# Tuning a nanobody against a Sorangium cellulosum 4VR domain protein

The target is a 4-vinyl reductase (4VR) domain-containing protein from Sorangium cellulosum, and the sequence here may be just one domain of it.

Target sequence: MRVAQYVAFRSGIEVRAANLQTLFAAPGRAYLPMIMKIMIKHGLHQLMAIDWLPMQLWLDAQREIADTIGEHTLFALGKKAPEVVAWPTGIDTIEAALASIDVAYHLNHRMDGEPMCDLRTGVMKEGIGHYRCRASGDRSIAVVCDTPYSTELERGLITGTARRLEPAAEVTLDETQPTRRRGGDSCTFLVRW

Starting nanobody: QVQLQESGGGLVQAGGSLRLSCAASGYTSGINWIGWYRQAPGKEREFVAAIFSSGVINYADSVKGRFTISRDNAKNTVYLQMNSLKPEDTAVYYCAARKLFLGALDYWGQGTQVTVSS

Predicted starting complex, target first:
């Protein structure tokens, strides 16, 4: 099935408000006032008062940020998120850090009020897509994403995550593979370090 | 790991002022925001104000213009200056802090009573 960018797979999918609160935690953001105006426009002004918000509202805000400010802003937002969160002990390799993205993604979403990941068992529910990692050679990992999120936000998140362990890591969108902005079901990001 | 201790609550007449303090201790590295929630009897806990590590501040609409949140980084203390108090501000005020991690980790103080009399 085709995965459209900025379109949630169905109604009833929600994202954890804490996941969006990272926007406020990063010091020195040049575009924060403009981003916040867009967030307010899309009904995202109550991030501190609620625990969960409709995923589609955040996707709509991402689309407007891309159209009005630019996709470079979404990359920067994605990159900052792993820089401002607390990381558990034991995630000490780039491979483990990248694999944790899919877990965090599922922990931060729910469908019809039910969490997408059971932290006790590690069982993930389907319906929101994945960040799937595969080894792709020496010091190289492919991350295949079939989520409805902005491609540049995803590339930023992968970049910030990788660079916590490997500061020289570079993350590129593999244009030889399908991309969601061109009607594909997924994007493939190549992480090299 | 993070401990939050409130002080400054009490009884005050309508129109008066109080200043709440929240001292944070323990492993405070990685706290993304510290703030205040309140709960009146028979009501759900509601957001009041928060200050982020970046310095960004959020207020609930019901307190904008009357309450001011501030931070003393040297003392790891967050203050809530409450002016023009109304009887509807009567509640237990809780200090809260959040670390953003695979989900969220929330820390709560014990609460301090604020009572605003007519």
């Amino acid at each position: 099935m085709r995965v459209a960018q900025y379109v949630a797979f169905r109604s009833g999918i929600e994202v954890r408000a804490a996941n969006l609160q990272t926007l406020f935690a990063a010091p020195g953001r040049a575009y924060l006032p403009m981003i916040m105006k867009i967030m307010i426009k899309h009904g995202l002004h109550q991030l501190m008062a609620i625990d969960w918000l409709p995923m589609q509202l955040w996707l709509d805000a991402q689309r407007e940020i891309a159209d009005t400010i630019g996709e470079h802003t979404l990359f920067a937002l994605g990159k900052k998120a792993p820089e401002v969160v607390a990381w558990p002990t034991g995630i000490d390799t780039i491979e483990a850090a990248l694999a944790s993205i899919d877990v965090a993604y599922h922990l931060n979403h729910r469908m019809d009020g039910e969490p997408m990941c059971d932290l006790r068992t590690g069982v993930m529910k389907e319906g929101i897509g994945h960040y799937r990692c595969r080894a792709s050679g020496d010091r190289s990992i492919a991350v295949v994403c079939d989520t409805p999120y902005s491609t540049e936000l995803e590339r930023g998140l992968i970049t910030g995550t990788a660079r916590r362990l490997e500061p020289a890591a570079e993350v590129t969108l593999d244009e030889t593979q399908p991309t969601r902005r061109r009607g594909g079901d997924s994007c493939t990001f190549l992480v090299r370090w | 790991q993070v401990q939050l201790q409130e002080s400054g609550g009490g009884l005050v007449q309508a129109g008066g002022s109080l200043r709440l303090s929240c001292a944070a201790s323990g492993y405070t590295s990685g706290i993304n925001w510290i703030g205040w929630y309140r709960q009146a009897p028979g009501k759900e806990r509601e957001f009041v104000a928060a200050i982020f590590s970046s310095g960004v501040i959020n207020y609930a609409d019901s307190v904008k213009g009357r309450f001011t949140i501030s931070r003393d980084n040297a003392k790891n203390t967050v203050y809530l200056q409450m002016n023009s108090l109304k009887p509807e501000d009567t509640a237990v005020y809780y200090c809260a802090a959040r670390k953003l991690f695979l989900g969220a980790l929330d820390y709560w103080g014990q609460g301090t009573q604020v009572t605003v009399s007519s």

The site is mostly nonpolar. It includes the target's helical residues Ala18, Gln21, Thr22, Phe24, Ala25, Met48, Val84, Ala104 and Leu107, and its loop from Val85 to Pro88. Numbering runs sequentially along each chain, without an antibody scheme.

All structures and outcomes here are computed predictions, not laboratory measurements. Each trial edits the parent sequence, meaning the best nanobody so far, and is compared with it.

## 1. Leu100Ile

Leu100 in CDR3 rests against target Ala18, Gln21, Thr22 and Val85, and its backbone hydrogen-bonds to that of target Ala86. With isoleucine, predicted affinity increases, and the edit is kept.

Ile100 has the same partners, while binder Leu102 gains contact with target Leu107. The β-branched side chain may settle the loop in a more suitable shape.

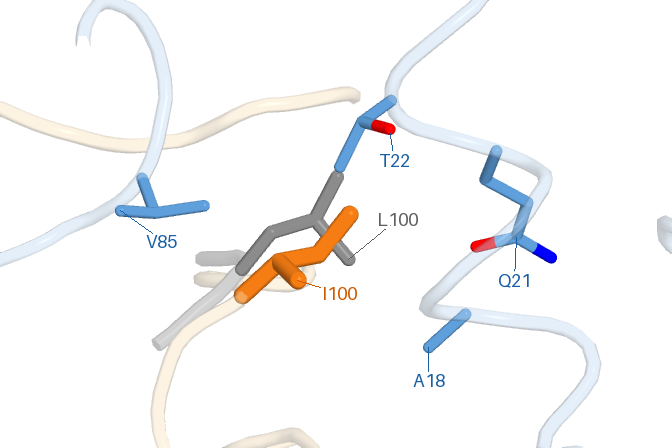
Leu100Ile beside target Ala18, Gln21, Thr22 and Val85, with the old side chain gray, the new one orange and target residues blue. The close-ups each come from a single predicted structure, whose polar contacts are dashed; some don't hold up in repeat predictions, and the text doesn't count them.

## 2. Trp33Gln, Ala50Val, Gly55Asn and Lys99Tyr

Trp33 in CDR1 hydrogen-bonds to target Gln21 and lies against Met48. In CDR2, Ala50 grazes that methionine and Gly55 has no consistent partner, while CDR3's Lys99 touches target Ala86. The set is strongly disfavored by the calculation and dropped.

The nanobody can no longer be placed reliably. Losing the broad indole ring is a plausible cause, but the edits cannot be separated.

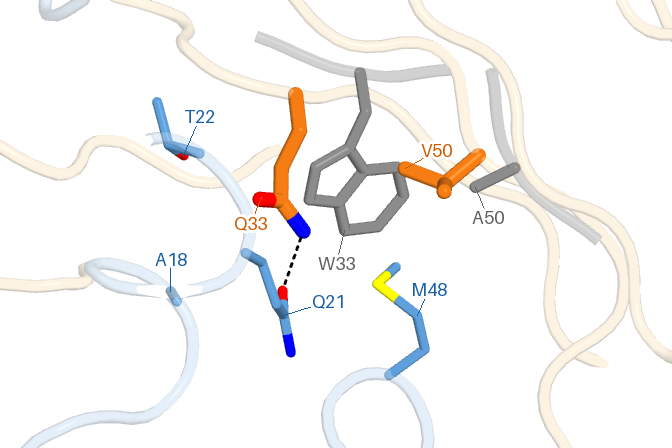
Trp33Gln and Ala50Val with target Ala18, Gln21, Thr22 and Met48.

## 3. Ser54Trp

Ser54 in CDR2 hydrogen-bonds to the backbone of target Phe24 and touches Ala25. Tryptophan is expected to hurt badly, so serine stays.

No dependable binding geometry emerges. A small hydroxyl can approach the target's main chain closely, where an indole probably cannot fit.

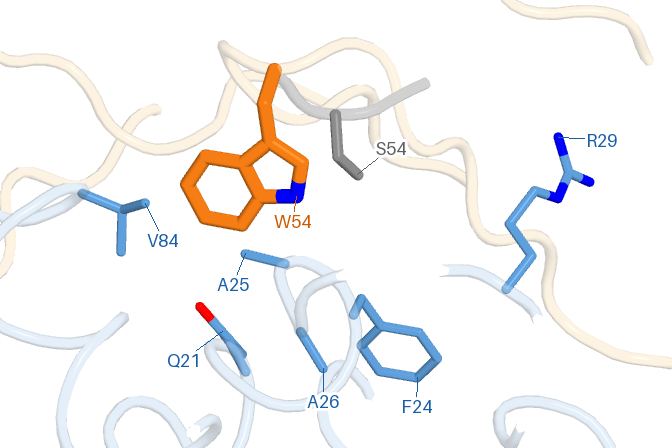
Ser54Trp near target Phe24, Ala25, Ala26 and Arg29.

## 4. Phe52Trp, Lys99Met, Phe101Tyr and Ala104Leu

Phe52 in CDR2 nestles among target Gln21, Phe24, Ala25 and Met48. In CDR3, Lys99 meets target Ala86, Phe101 lies along target Val85 to Pro88, and Ala104 skims target Arg16 and Ala18. Predicted affinity is much lower, and the parent sequence stands.

The complex is too uncertain to interpret. Enlarging several side chains may crowd the interface, though no single edit can be blamed.

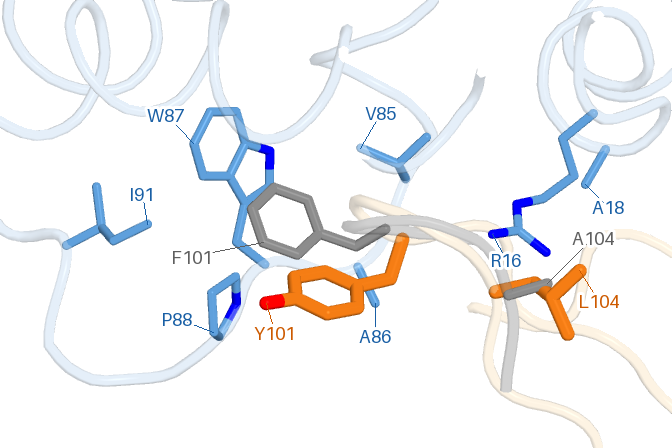
Phe101Tyr and Ala104Leu with target Arg16, Ala18 and Val85 to Pro88.

## 5. Ser53Asp, Asn58Tyr, Phe101Trp and Leu102Ile

In CDR2, Ser53 hydrogen-bonds to the backbone of target Ala25, and Asn58 touches target Met48. In CDR3, Phe101 covers target Val85 to Pro88, and Leu102 meets target Val103, Ala104 and Leu107. The predicted effect is strongly negative, and nothing is kept.

Asp53 disengages, and binder Phe52 loses target Ala25. Tyr58 adds target Phe24 and Met36, Trp101 gives up target Val85 but hydrogen-bonds to the Ala86 backbone, and Ile102 trades target Val103 for Pro88. Charged aspartate cannot donate a hydrogen bond as serine does, which may contribute, but a combined result can hide opposing effects.

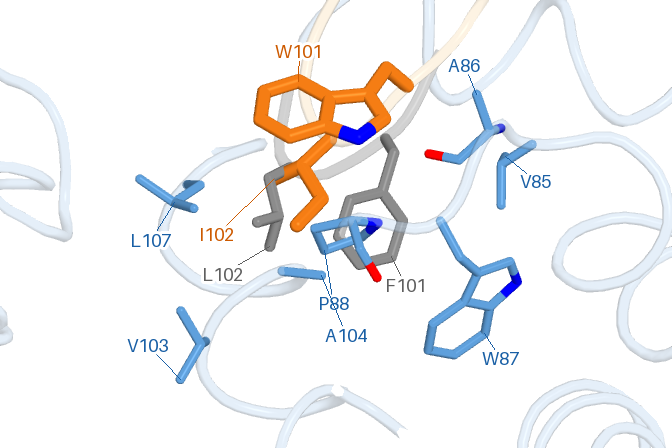
Leu102Ile and Phe101Trp with target Val85 to Pro88, Val103, Ala104 and Leu107.

## 6. Gly30Ile, Ala50Leu, Ser53Leu and Ser54Met

Gly30 in CDR1 and Ala50 in CDR2 only brush target Ala86 and Met48, respectively. Ser53 and Ser54 hydrogen-bond to the target backbone at Ala25 and Phe24. Predicted affinity decreases sharply, and the edits are discarded.

The calculation finds no trustworthy arrangement. Replacing both hydroxyls with nonpolar bulk is a likely cost, although the other edits may also matter.

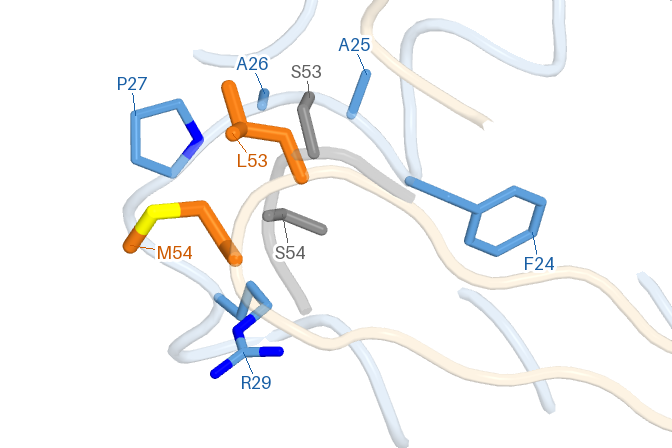
Ser54Met and Ser53Leu, laid onto the parent's pose, near target Phe24 to Pro27 and Arg29.

## 7. Arg98Asn

Arg98 in CDR3 leans on target Ala18 and hydrogen-bonds to Gln21. Asparagine is heavily disfavored by the calculation, so arginine remains.

Asn98 hardly reaches target Gln21. Binder Asn32 loses its hydrogen bond to target Val84, binder Asn58 leaves target Met48, and binder Leu102 leaves target Ala104 while gaining a backbone hydrogen bond to Asn108. Arginine's reach seems to help seat the whole interface.

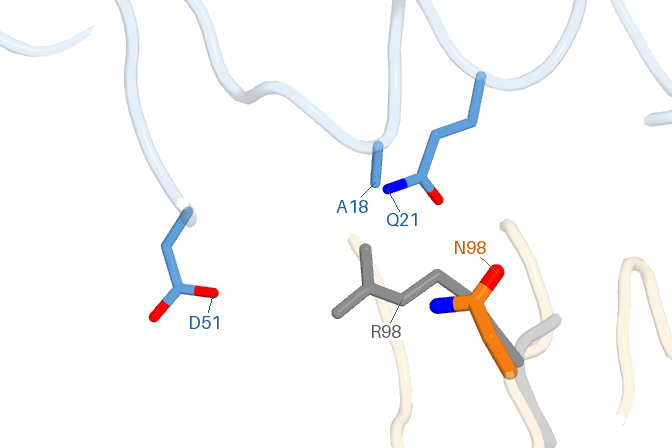
Arg98Asn with target Ala18, Gln21 and Asp51.

## 8. Ser53Arg, Ser54Leu, Ile100Gly and Phe101Ile

The CDR2 serines bond to the target backbone at Ala25 and Phe24. In CDR3, Ile100 contacts target Ala18, Gln21, Thr22, Val85 and Ala86, and Phe101 follows the target loop through Pro88. The combination is expected to hurt greatly and is not adopted.

Its placement is unresolved. Both serine hydroxyls are gone, and glycine removes nonpolar surface while adding flexibility, so several causes are plausible.

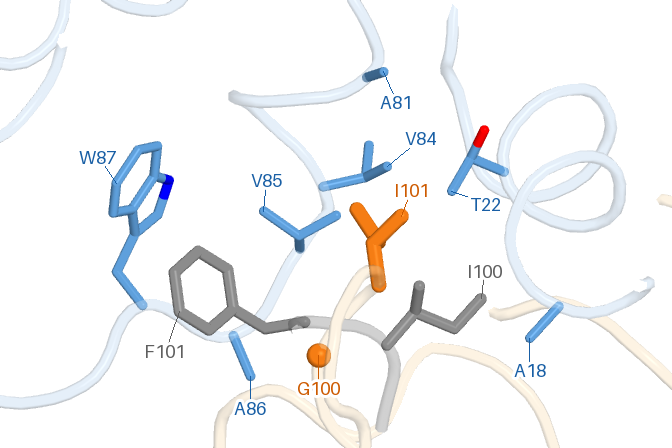
Phe101Ile and Ile100Gly, laid onto the parent's pose, with target Ala18, Thr22 and Val84 to Trp87.

## 9. Ser54Leu

This edit replaces only the CDR2 serine that bonds to target Phe24 and touches Ala25. Predicted affinity is far lower, leaving the parent sequence unchanged.

No reliable complex results. Leucine and tryptophan each do this alone, suggesting that the position needs small size, the hydroxyl, or both.

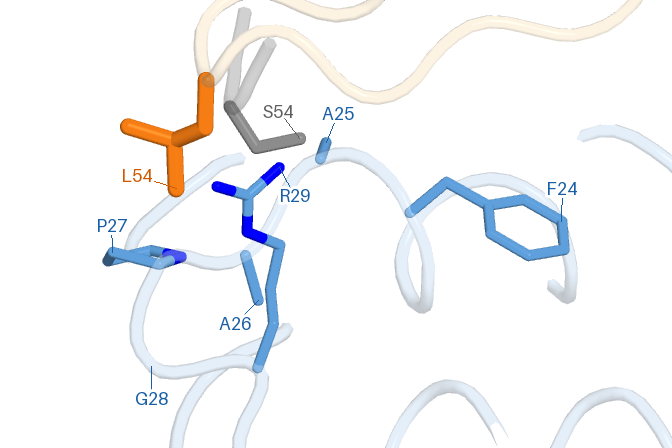
Ser54Leu, laid onto the parent's pose, beside target Phe24 to Arg29.

## 10. Asn58Phe

Asn58 in CDR2 touches only target Met48. Phenylalanine is favored by the calculation and joins Ile100 in the parent sequence.

The ring reaches target Phe24, Met36, Leu47 and Met48, a greasy patch that probably suits it better than an amide. Tyrosine makes similar contacts in trial 5, where accompanying edits may mask a benefit.

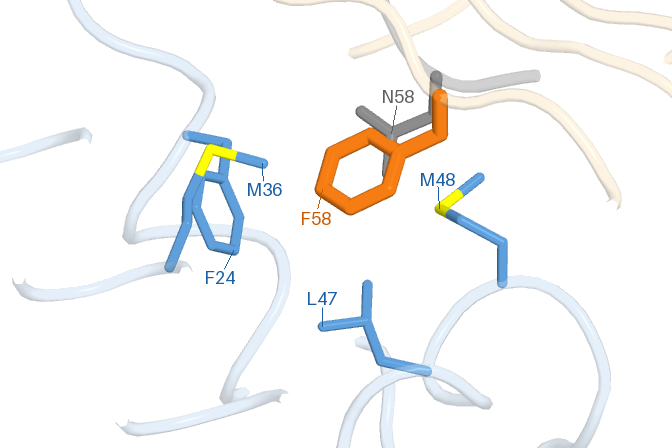
Asn58Phe with target Phe24, Met36, Leu47 and Met48.

## 11. Asn32Leu, Val56Thr, Phe101Ile and Leu105Thr

Asn32 in CDR1 touches target Ala25 and hydrogen-bonds to the Val84 backbone. Val56 in CDR2 meets target Phe24. In CDR3, Phe101 covers target Ala86 to Pro88, and Leu105 has no lasting partner. The predicted effect is positive, and all four edits carry forward.

Leu32 gives up the hydrogen bond but fits against target Gln21, Thr22, Ala25 and Val84. Thr56 retains target Phe24, Ile101 retains target Ala86 and Pro88, and Thr105 stays unengaged. Binder Ser54 adds a main-chain hydrogen bond with target Ala25 and contact with Pro27, while binder Ile100 releases target Gln21 and Thr22. Better filling by Leu32 could explain the gain, but this trial does not isolate it.

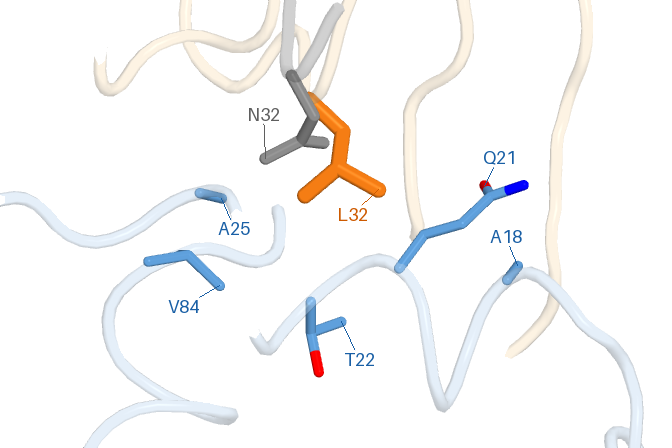
Asn32Leu with target Ala18, Gln21, Thr22, Ala25 and Val84.

## 12. Trp33Lys

Trp33 in CDR1 pairs a hydrogen bond to target Gln21 with contact against Met48. With lysine, predicted affinity decreases steeply, so tryptophan stays.

Lys33 keeps both interactions, but binder Tyr37 loses its hydrogen bond to the target Met48 backbone, and binder Ser54 loses target Pro27. A flexible, charged chain apparently cannot brace the interface as a rigid ring does.

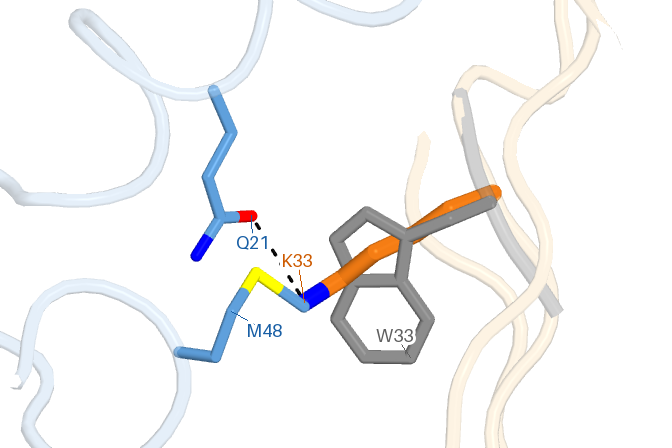
Trp33Lys with target Gln21 and Met48.

## 13. Leu102Ile

Leu102 in CDR3 now touches target Pro88 and Ala104 and makes a backbone hydrogen bond to Asn108. The edit is expected to hurt substantially and is rejected.

Ile102 contacts target Pro88 and Leu107 but loses Ala104 and Asn108, and binder Ser54 loses its main-chain bond with target Ala25. Branching nearer the backbone may displace the loop. The same swap is favored at binder position 100, so even isomers must be judged site by site.

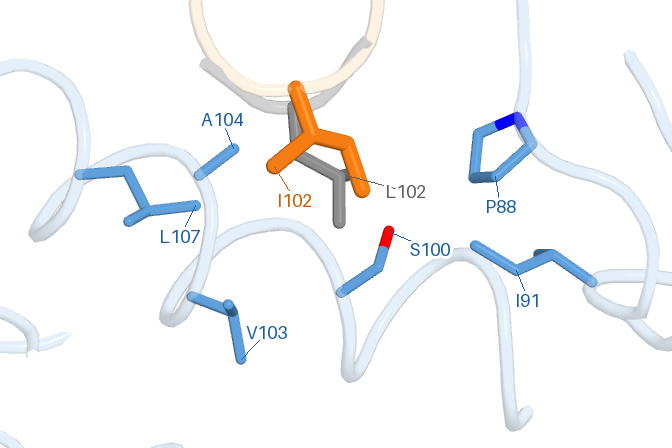
Leu102Ile with target Pro88, Val103, Ala104 and Leu107.

## 14. Ala104Trp

Binder Ala104 in CDR3 makes glancing contact with target Arg16, Ala18 and Asn108. Tryptophan is strongly disfavored by the calculation, and alanine is retained.

Trp104 lies against target Arg16, so the contacts do not explain the drop. Its bulk might strain the loop.

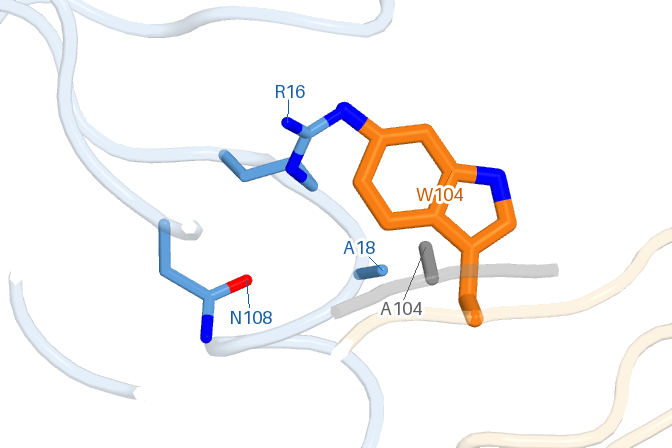
Ala104Trp with target Arg16, Ala18 and Asn108.

## 15. Leu32Thr

Binder Leu32 in CDR1 sits among target Gln21, Thr22, Ala25 and Val84. Predicted affinity is lower with threonine, so leucine stays.

Thr32 only grazes target Gln21 and Ala25, although binder Ile100 regains target Thr22. The shorter, more polar side chain probably underfills this space, supporting a role for leucine in trial 11.

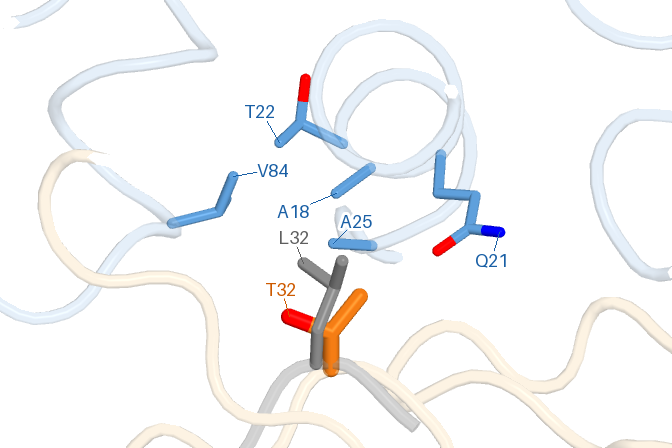
Leu32Thr with target Ala18, Gln21, Thr22, Ala25 and Val84.

## 16. Ser54Asp, Phe58Pro, Arg98Asn and Lys99His

In CDR2, Ser54 engages target Phe24 to Pro27, and Phe58 covers target Phe24, Met36 and Met48. In CDR3, Arg98 contacts target Ala18 and Gln21 and now forms a salt bridge with Asp51, while Lys99 brushes target Ala86. The predicted effect is severely negative, and the parent sequence stands.

The model settles on no credible complex. Arg98Asn is already costly alone in trial 7, and losing the serine and the aromatic ring may compound that.

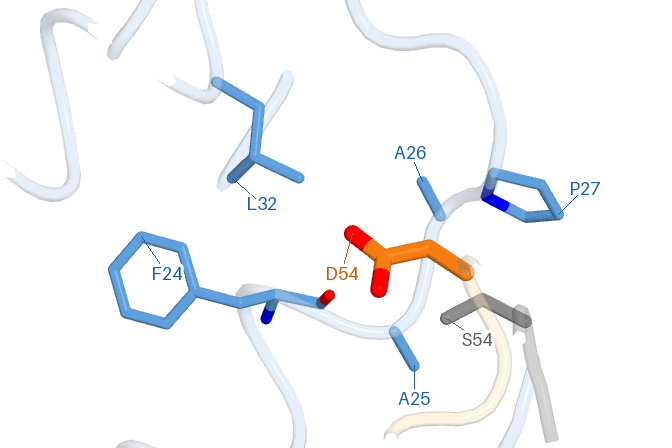
Ser54Asp with target Phe24 to Pro27 and target Leu32.

## The resulting design

The best design comes from trial 11 and carries Asn32Leu, Val56Thr, Asn58Phe, Leu100Ile, Phe101Ile and Leu105Thr. Its predicted affinity is much higher than the starting nanobody's, and its interface is modelled with confidence.

Final sequence: QVQLQESGGGLVQAGGSLRLSCAASGYTSGILWIGWYRQAPGKEREFVAAIFSSGTIFYADSVKGRFTISRDNAKNTVYLQMNSLKPEDTAVYYCAARKIILGATDYWGQGTQVTVSS

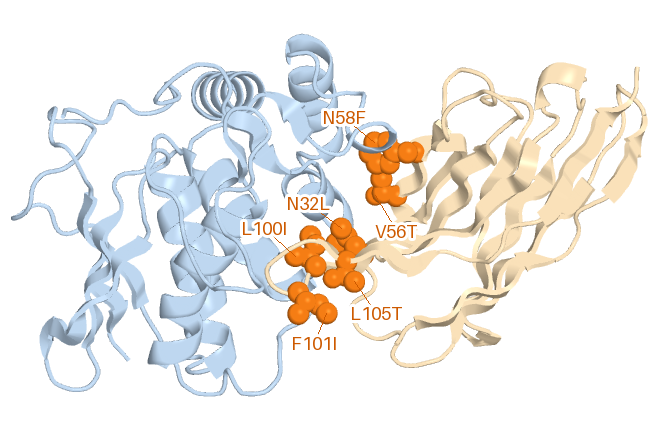
The whole final complex, with the target pale blue, the binder pale orange and side chains that differ from the start as orange spheres.

## What this target wants from a binder

The predictions favor closely fitted nonpolar side chains around polar anchors. On the binder, aromatic Trp33, Phe52 and Phe58 gather around target Met48, supported by framework Tyr37 and Phe47, which are never edited. Aliphatic Leu32, Ile100 and Leu102 suit the surfaces near target Ala25, Val85 and Pro88, respectively. Binder Thr56, Ile101 and Thr105 are accepted as part of a group, with no individual benefit shown.

For anchors, the predictions favor a small hydroxyl at binder position 54, and probably 53, against the target backbone. They also favor long, cationic Arg98, which reaches target Gln21 and Asp51.

The calculations argue against bulk at binder positions 54 and 104, short polar replacements for Leu32 or Arg98, lysine in place of Trp33, and isoleucine at 102. Added nonpolar surface is most clearly favored where it meets a matching patch, as binder Phe58 does at target Phe24, Met36 and Met48.